The target is a 2'-5' RNA ligase from Clostridiaceae.

Target sequence: MKYYLVALFDKDSYSFVESIQKNICKKYKLYRKLPVLHITLEVIDDPDIDKLDKIVSDVMKPYKRFRVELNGVICFDPPYKSVNLKVENKGYITRLVRHINENLKIHHFKVREDINNWDLHVSLASTNYAIRKWSTDEYRIACENTRNANPKKVARIDRLELWKPINNKKTMTVKSFSLKEY

Starting antibody Fv, with VH and VL each numbered sequentially: VH: QVQLVQSGAEVKKPGSSVKVSCKASGGDSYNLIIGWVRQAPGQGLEWVGSVNIRRQSTNYARKFQGRVTITADKSSNIAYMELTSLRFEDTAVYYCARVGRGIGAFLFSAPVIVLYVWGQGTTVTVSS VL: QSALTQPPSASGSPGQSVTISCTGTYNDFGDDFTVSWYQQHAGKVPKLMIFENTQRLSGVPDRFSGSKSGNTASLTVSGLQAEDEADYYCSSFEFTSSLNVFGGGTKLTVL

Co-folded model of the target and the binder:
Amino acid sequence: MKYYLVALFDKDSYSFVESIQKNICKKYKLYRKLPVLHITLEVIDDPDIDKLDKIVSDVMKPYKRFRVELNGVICFDPPYKSVNLKVENKGYITRLVRHINENLKIHHFKVREDINNWDLHVSLASTNYAIRKWSTDEYRIACENTRNANPKKVARIDRLELWKPINNKKTMTVKSFSLKEY
Amino acid sequence: QVQLVQSGAEVKKPGSSVKVSCKASGGDSYNLIIGWVRQAPGQGLEWVGSVNIRRQSTNYARKFQGRVTITADKSSNIAYMELTSLRFEDTAVYYCARVGRGIGAFLFSAPVIVLYVWGQGTTVTVSS
Amino acid sequence: QSALTQPPSASGSPGQSVTISCTGTYNDFGDDFTVSWYQQHAGKVPKLMIFENTQRLSGVPDRFSGSKSGNTASLTVSGLQAEDEADYYCSSFEFTSSLNVFGGGTKLTVL
Repeated sequence: MKYYLVALFDKDSYSFVESIQKNICKKYKLYRKLPVLHITLEVIDDPDIDKLDKIVSDVMKPYKRFRVELNGVICFDPPYKSVNLKVENKGYITRLVRHINENLKIHHFKVREDINNWDLHVSLASTNYAIRKWSTDEYRIACENTRNANPKKVARIDRLELWKPINNKKTMTVKSFSLKEY
Repeated sequence: QVQLVQSGAEVKKPGSSVKVSCKASGGDSYNLIIGWVRQAPGQGLEWVGSVNIRRQSTNYARKFQGRVTITADKSSNIAYMELTSLRFEDTAVYYCARVGRGIGAFLFSAPVIVLYVWGQGTTVTVSS
Repeated sequence: QSALTQPPSASGSPGQSVTISCTGTYNDFGDDFTVSWYQQHAGKVPKLMIFENTQRLSGVPDRFSGSKSGNTASLTVSGLQAEDEADYYCSSFEFTSSLNVFGGGTKLTVL
């Protein structure tokens, strides 16, 4: 089973991104419940959860709440047809992603081999878990409209979580890693 | 609209080299990954390797390691596959395909290879 | 040989259902065995039909369905039609080794 280490926004930053997500998802009636907004930092295949928790907690000790730059839109072509906010690959988030990946590799976890090929993003809408699968034309129009709005925000990350790949807010989170304020 | 257009058919002698091109147009070029698949006459599909055009990073199937070089021109969105020391067994149709980067579940970004747009294929014939 | 095993052939009469299997090993793919299915008519380029075991690509008829049980994925073609006669390939990717693999292919004949 694959587990997902994600970065989560503080309340105010979440509200900003959620307003963009709502505009798309309500217009096309994609979801009964909106998906949880996040940035995926790492994917771990079949981990020892207790060992993973210790390593990630140790890696995170010197890290405080930090900012990420949301700048524009990335649209993934079919078959996934997703509209996403681009996360700029610079600053603390880049160092954190690299440090986590390197420490998990040293401890023989099955993680991404080529993290430098990964583009950080926030998924706003896709066909996955949608109650209605939007057409290619609807996706293209949504992508163009969101791109023309050219969304920009300096958003704040206040915690990481380890998730199971299930769409259930109560059971999805396996571990939580709070970042210190300051 | 995403499209992939490949270079024309080639006839080569054993021991020589061939370089097939694949021009990508349409879609989002930021995450453009081009995969290469070959199919010998009457045979199945066989993975050769891939290139991320923006990042210039490559992966090669073990069978082709040392004989294949996959490159890309970032400014033109053209990928190239060069196969050296050609043998009769290298006679095949060579396809390029756009690799769909897997988000996995809607909440996750995971590496998944899905070949959702294919080029028309380039026939390479190795004969003496 | 391929790490994905498919039967070399399958057949059915029009209106019947046919199931094509694709078996991987736990050692190569673990618990999260995930396949895509491609259709290739003779002399044509391959075409993606199913991804993530069960997801039909837009425009693929709903008589094509995918499923997975353990290390075996299956493509089922119900209400078989003459135009379904083609070669069918499964494919899977292992991200920690960057391994991408195709099955040997299954020739589906409509009788």

All structures and binding effects here are model predictions, and experiments might show something different.

## Trial 1: VH 101 and 109

We begin in CDR-H3, with serine in place of VH Arg101 and methionine in place of VH Ser109. The arginine forms a salt bridge with the target's Asp119, and Ser109 rests against its Thr40.

The pair is computed to bind more tightly and becomes the working design. VH Ser101 only grazes the target's Tyr80, VH Met109 lightly touches its Trp118 and His121, and VH Ala110 now packs against that tryptophan. Better nonpolar packing may outweigh the lost salt bridge, though we cannot credit either edit alone.

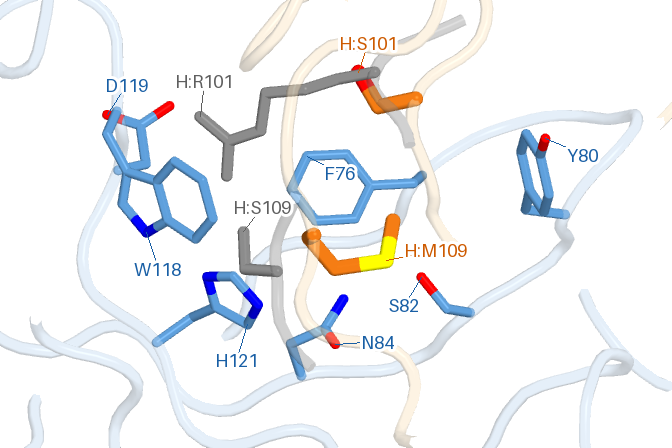
Methionine in place of VH Ser109 and serine in place of VH Arg101, with old side chains gray, new ones orange, and target residues including Tyr80, Trp118, Asp119 and His121 blue. Each close-up shows one of several predicted models, with close polar atoms joined by dashes; the discussion ignores those that don't recur across predictions.

## Trial 2: VH 107

Next comes glycine in place of VH Leu107, which lies against the target's Tyr129.

Should this edit be adopted, the target is predicted to be held more weakly, so the leucine stays. The glycine backbone hydrogen-bonds to the target's His121, and VH Ala105 and Phe106 pick up its Tyr4. Presumably these contacts cannot repay the loss of a hydrophobic side chain and the added flexibility.

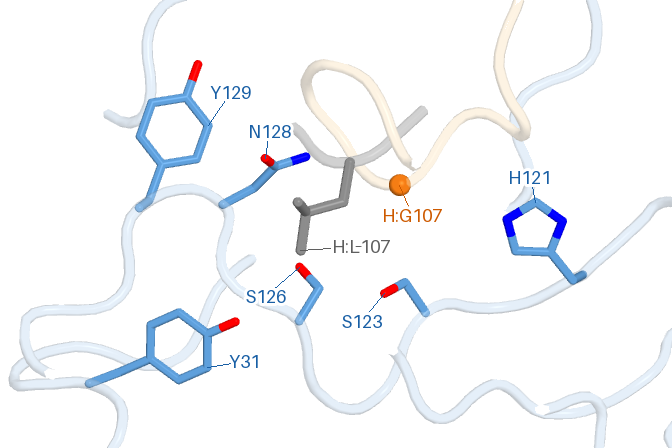
Glycine in place of VH Leu107, with the target's His121, Asn128 and Tyr129.

## Trial 3: VH 105 and 107

The same glycine in place of VH Leu107 is paired with proline in place of VH Ala105. The leucine packs on the target's Tyr129, which the alanine only brushes.

Predicted binding shows a loss relative to the working design, and neither edit is kept. The proline packs against the target's Tyr4 and Tyr129, and the glycine again bonds to its His121, but VL Glu52 loses a hydrogen bond to its Tyr80. Whatever rigidity proline adds, it does not appear to make up for the missing leucine.

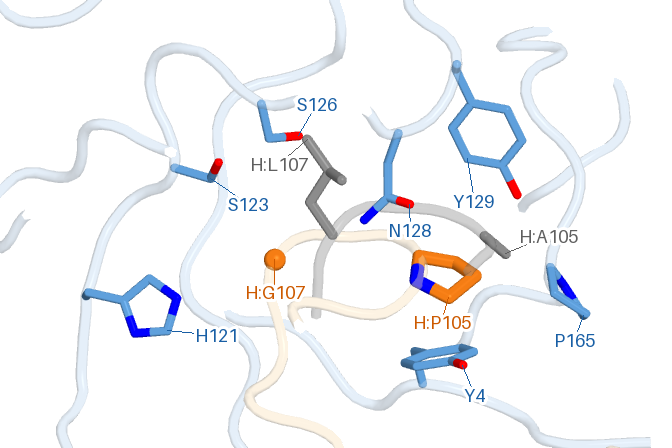
Glycine in place of VH Leu107 and proline in place of VH Ala105, with the target's Tyr4, His121 and Tyr129.

## Trial 4: VH 28

In CDR-H1 we have phenylalanine in place of VH Asp28. The aspartate touches the target's Cys75, makes a backbone hydrogen bond to its Asp77 and pairs with its Arg147.

The modelled interface is likely about as good as that of the working design, which keeps its aspartate. The ring settles against the target's Tyr139, Arg140 and Cys143. This looks like an even trade of polar contacts for packing.

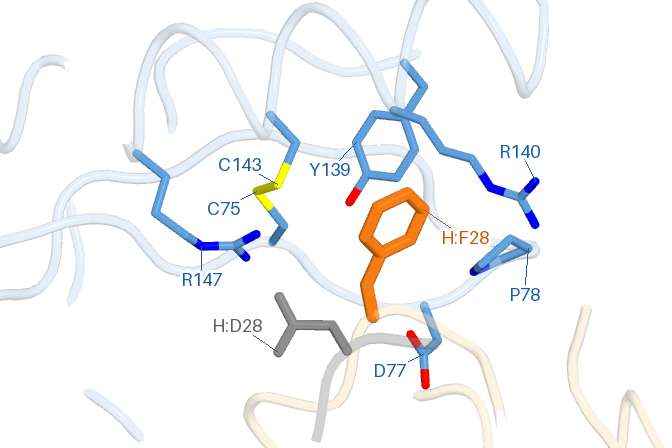
Phenylalanine in place of VH Asp28, with the target's Cys75, Asp77, Tyr139, Arg140, Cys143 and Arg147.

## Trial 5: VH 105 and VL 34

Proline in place of VH Ala105 returns, now with tyrosine in place of VL Thr34 in CDR-L1. The alanine skims the target's Tyr129, while the threonine has no steady contact.

If you make both edits, predicted binding goes down, and we leave them behind. The proline just reaches the target's Asn128 and Tyr129, and the tyrosine finds no stable partner. The contacts do not explain the loss.

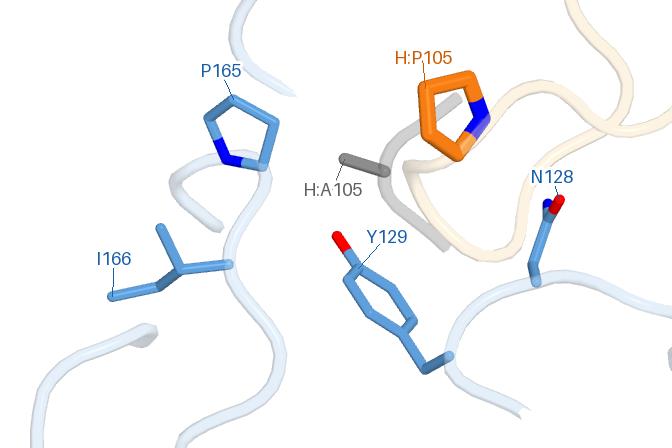
Proline in place of VH Ala105, with the target's Asn128, Tyr129, Pro165 and Ile166.

## Trial 6: VH 28 and VL 96

Here we have lysine in place of VH Asp28 and histidine in place of VL Thr96. The aspartate engages the target's Cys75, Asp77 and Arg147, and the threonine, in CDR-L3, packs on its Lys110 and Val111.

The computed result is much weaker binding, so both are dropped. The lysine makes no lasting contact, and the histidine retains only the target's Lys110. Unlike phenylalanine, lysine gives up the salt bridge without finding new packing, and the target's Arg147 may repel it. The histidine could share the blame.

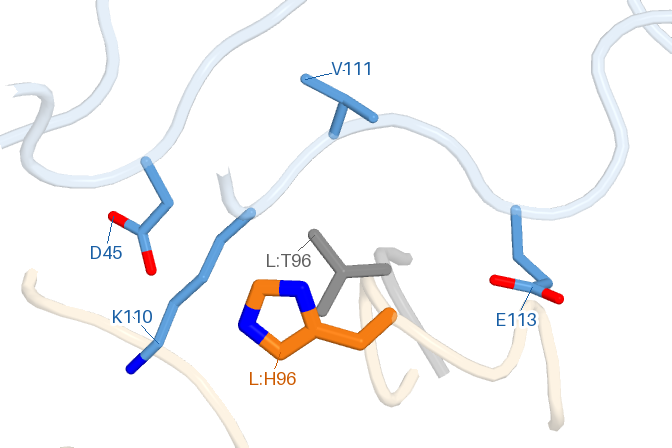
Histidine in place of VL Thr96, with the target's Asp45, Lys110, Val111 and Glu113.

## Trial 7: VL 95

This trial puts tyrosine in place of VL Phe95, whose ring sits among the target's Lys2, Val43, Val111 and Arg112.

With this edit the target is expected to be held more weakly, and phenylalanine remains. The tyrosine hydrogen-bonds to the target's Lys2 and packs on its Lys110, but leaves the valines, and neighbouring VL Thr96 loses its packing too. The hydroxyl probably fits poorly in a site made of valines and the aliphatic stems of basic residues.

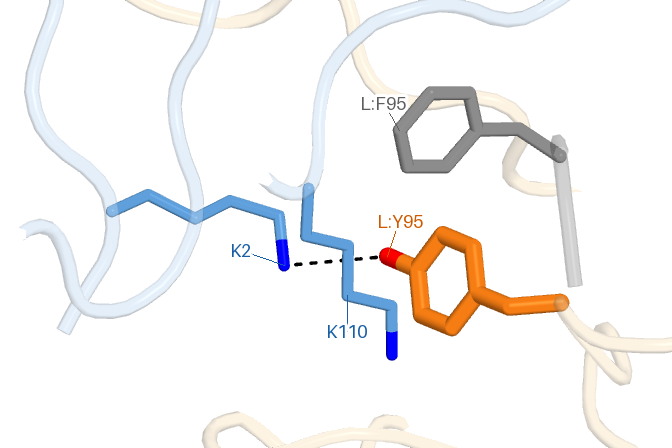
Tyrosine in place of VL Phe95, with the old binder laid onto the new pose and the target's Lys2 and Lys110 drawn.

## Trial 8: VH 109 and VL 32

Now take leucine in place of VH Met109 and isoleucine in place of VL Asp32. The methionine lightly contacts the target's Trp118 and His121. The aspartate forms a salt bridge with its Lys2 but also lies near its like-charged Asp45.

Predicted binding falls far below that of the working design, which is unchanged. The complex cannot be placed with confidence, so there are no new contacts to interpret. Losing the salt bridge or branching the side chain at VH 109 could each matter.

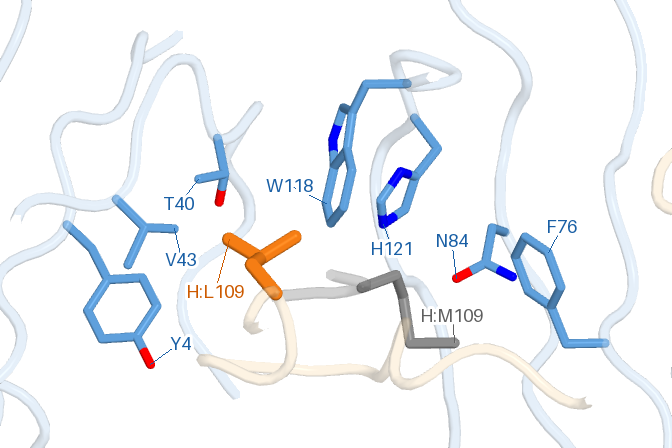
Leucine in place of VH Met109, with target residues including Thr40, Trp118 and His121.

## Trial 9: VH 116

Near the end of CDR-H3 comes lysine in place of VH Tyr116, which lies against the target's Pro78 and Pro79.

The modelled interface is likely worse, so the tyrosine is retained. The lysine merely grazes the target's Pro78, and VL Glu52 loses its bond to the target's Tyr80. Aromatic faces stack well on proline rings, and a flexible, charged chain is probably a poor substitute.

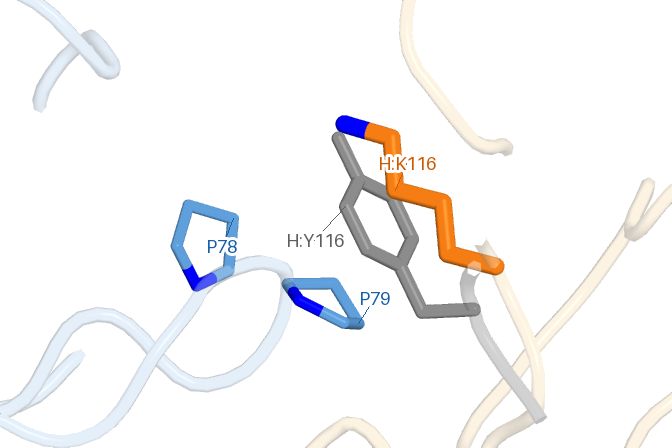
Lysine in place of VH Tyr116, with the target's Pro78 and Pro79.

## Trial 10: VH 54 and VL 98

This pair is tyrosine in place of VH Arg54 and arginine in place of VL Ser98. Arg54, in CDR-H2, forms a salt bridge with the target's Asp119, and the serine brushes its Glu113.

Make these edits and predicted binding drops sharply, so neither goes forward. No reliable pose emerges. Having already lost VH Arg101, the target's Asp119 may depend more on its remaining partners, but crowding by the new VL arginine is also possible.

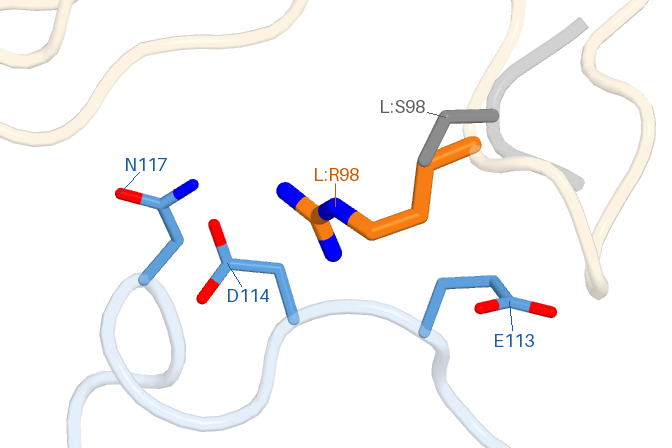
Arginine in place of VL Ser98, with the target's Glu113, Asp114 and Asn117.

## Trial 11: VL 97

Also in CDR-L3, we have threonine in place of VL Ser97, which has no consistent contact with the target.

Binding is computed to be tighter, and the edit joins the working design. The threonine packs against the target's Glu113. Its extra methyl group plausibly fills a small gap while preserving the hydroxyl.

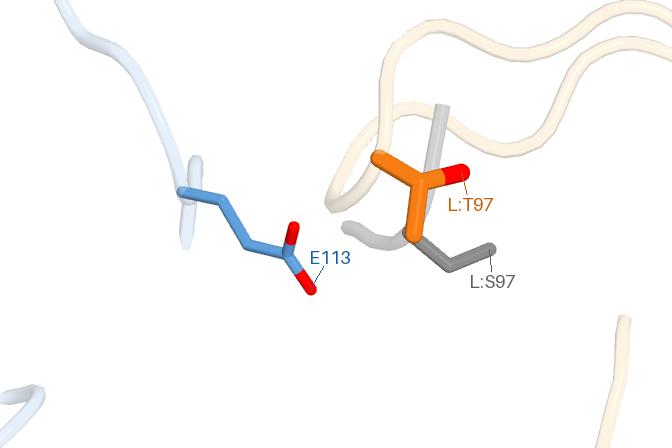
Threonine in place of VL Ser97, with the target's Glu113.

## Trial 12: VH 103 and 108

Back in CDR-H3 are valine in place of VH Ile103 and leucine in place of VH Phe108. The isoleucine skims the target's Phe76, Tyr80, His121 and Asn128, and the phenylalanine currently packs on its Tyr129.

With both adopted, the target is predicted to be held more tightly, and both are carried forward. The pose shifts, and the leucine settles against the target's Tyr4, Trp163 and Pro165, the patch VH Phe108 occupied in the starting design. The valine makes only light contacts, while VH Leu107 gains the target's Pro35 and Ser123 and VH Ala105 packs on its Tyr129. The smaller side chains may together let the loop seat better.

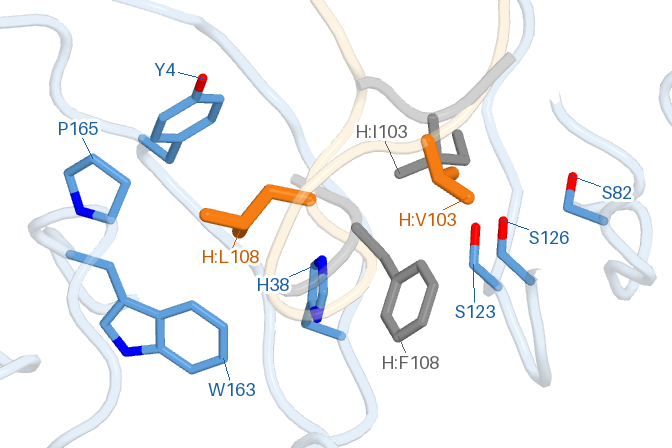
Leucine in place of VH Phe108 and valine in place of VH Ile103, with target residues including Tyr4, Ser123, Trp163 and Pro165.

## Trial 13: VH 105 and VL 55

Next are serine in place of VH Ala105 and valine in place of VL Gln55. The alanine packs on the target's Tyr129, and the glutamine, in CDR-L2, hydrogen-bonds to its Lys133.

Predicted binding is a step down from the working design, so both are discarded. Neither new residue holds a contact, the pose moves, and VH Arg55 loses its bond to the target's Asn116. Serine may be too polar for the tyrosine ring, and valine cannot make glutamine's hydrogen bond, but their shares are unresolved.

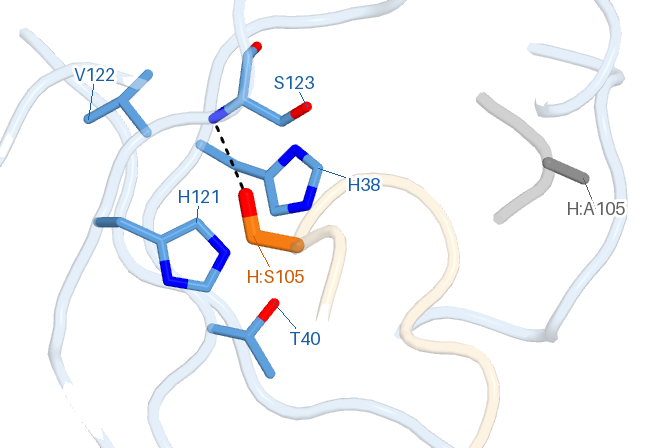
Serine in place of VH Ala105, with the old binder laid onto the new pose and the target's His38, Thr40, His121 and Ser123 drawn.

## Trial 14: VH 111

This edit is glycine in place of VH Pro111, a CDR-H3 residue resting on the target's Lys2.

The modelled interface is likely poorer, and the proline stays. Glycine makes no steady contact, and further along the loop VH Ala105 and Leu107 let go of the target's Tyr129 and Pro35, respectively. That suggests the proline shapes the loop as well as packing.

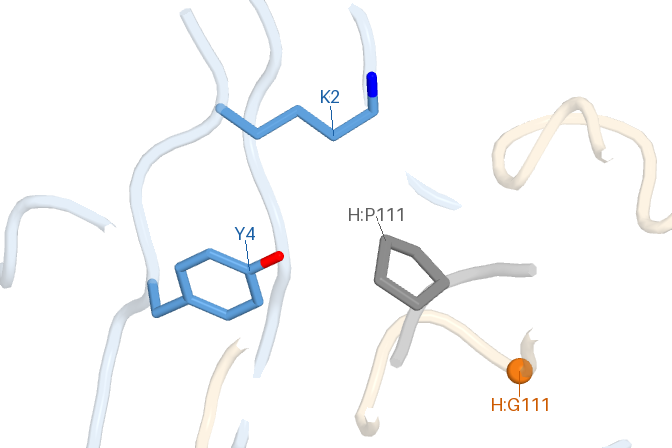
Glycine in place of VH Pro111, with the target's Lys2 and Tyr4.

## Trial 15: VH 106 and 114

Here we have alanine in place of VH Phe106 and lysine in place of VH Val114. The phenylalanine covers the target's Pro165, Ile166 and Asn167, and the valine touches its Pro79.

If you make these edits, predicted binding goes down steeply, and neither is kept. The alanine only glances off the target's Asn128 and Tyr129, whereas the lysine keeps its Pro79 and adds packing and a hydrogen bond with its Tyr80. Lost aromatic packing is a plausible cause, though the lysine may also carry a cost.

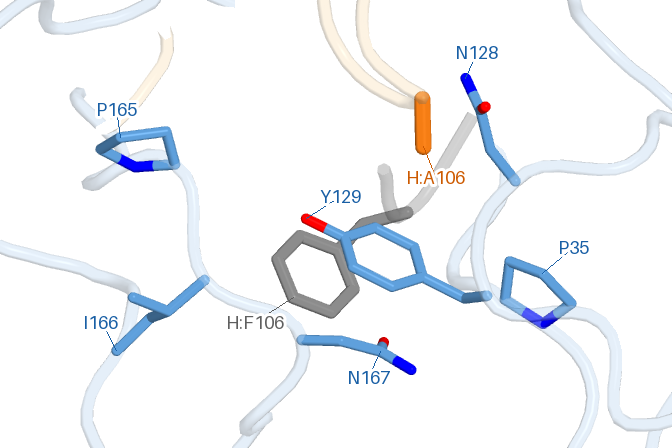
Alanine in place of VH Phe106, with target residues including Asn128, Tyr129, Pro165, Ile166 and Asn167.

## What the target wants

The best design is that of trial 12, predicted to bind far better than the start. It carries VH Ser101, Val103, Leu108 and Met109, together with VL Thr97.

Final sequence: VH: QVQLVQSGAEVKKPGSSVKVSCKASGGDSYNLIIGWVRQAPGQGLEWVGSVNIRRQSTNYARKFQGRVTITADKSSNIAYMELTSLRFEDTAVYYCARVGSGVGAFLLMAPVIVLYVWGQGTTVTVSS VL: QSALTQPPSASGSPGQSVTISCTGTYNDFGDDFTVSWYQQHAGKVPKLMIFENTQRLSGVPDRFSGSKSGNTASLTVSGLQAEDEADYYCSSFEFTTSLNVFGGGTKLTVL

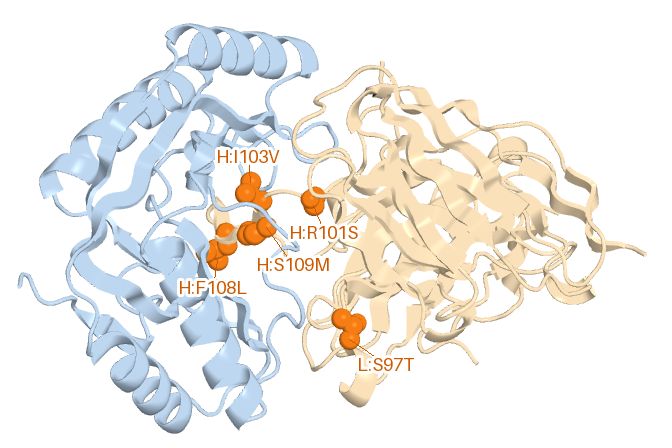
The whole final complex, with the target pale blue, the binder pale orange and side chains that differ from the start as orange spheres.

The predictions favor a hydrophobic, well-shaped CDR-H3. In the confidently modelled final complex, VH Phe106 covers the target's Pro165 to Asn167, VH Leu107 its Pro35 and Ser123 to Ser126, VH Leu108 its Tyr4, Trp163 and Pro165, and VH Met109 its Thr40, Trp118 and His121. Alanine at VH 105, proline at VH 111 and an aromatic ring at VH 116 complete the arrangement. In CDR-L3, they favor phenylalanine at VL 95 against the target's valines, followed by threonines at VL 96 and 97.

Around this packing, the preferred design keeps complementary polar partners: VH Arg54 and Arg55 for the target's Asp119, VH Arg98 for its Asp77, VL Asp32 for its Lys2 and VL Gln55 for its Lys133. VH 28 accepts either aspartate or phenylalanine.

The clearest things to avoid are glycine at VH 107 or 111, lysine at VH 116 and a ring hydroxyl at VL 95. Lysine at VH 28, alanine at VH 106 and removal of the VH 54 or VL 32 salt bridge all accompany large predicted losses, but each was tested only alongside another edit.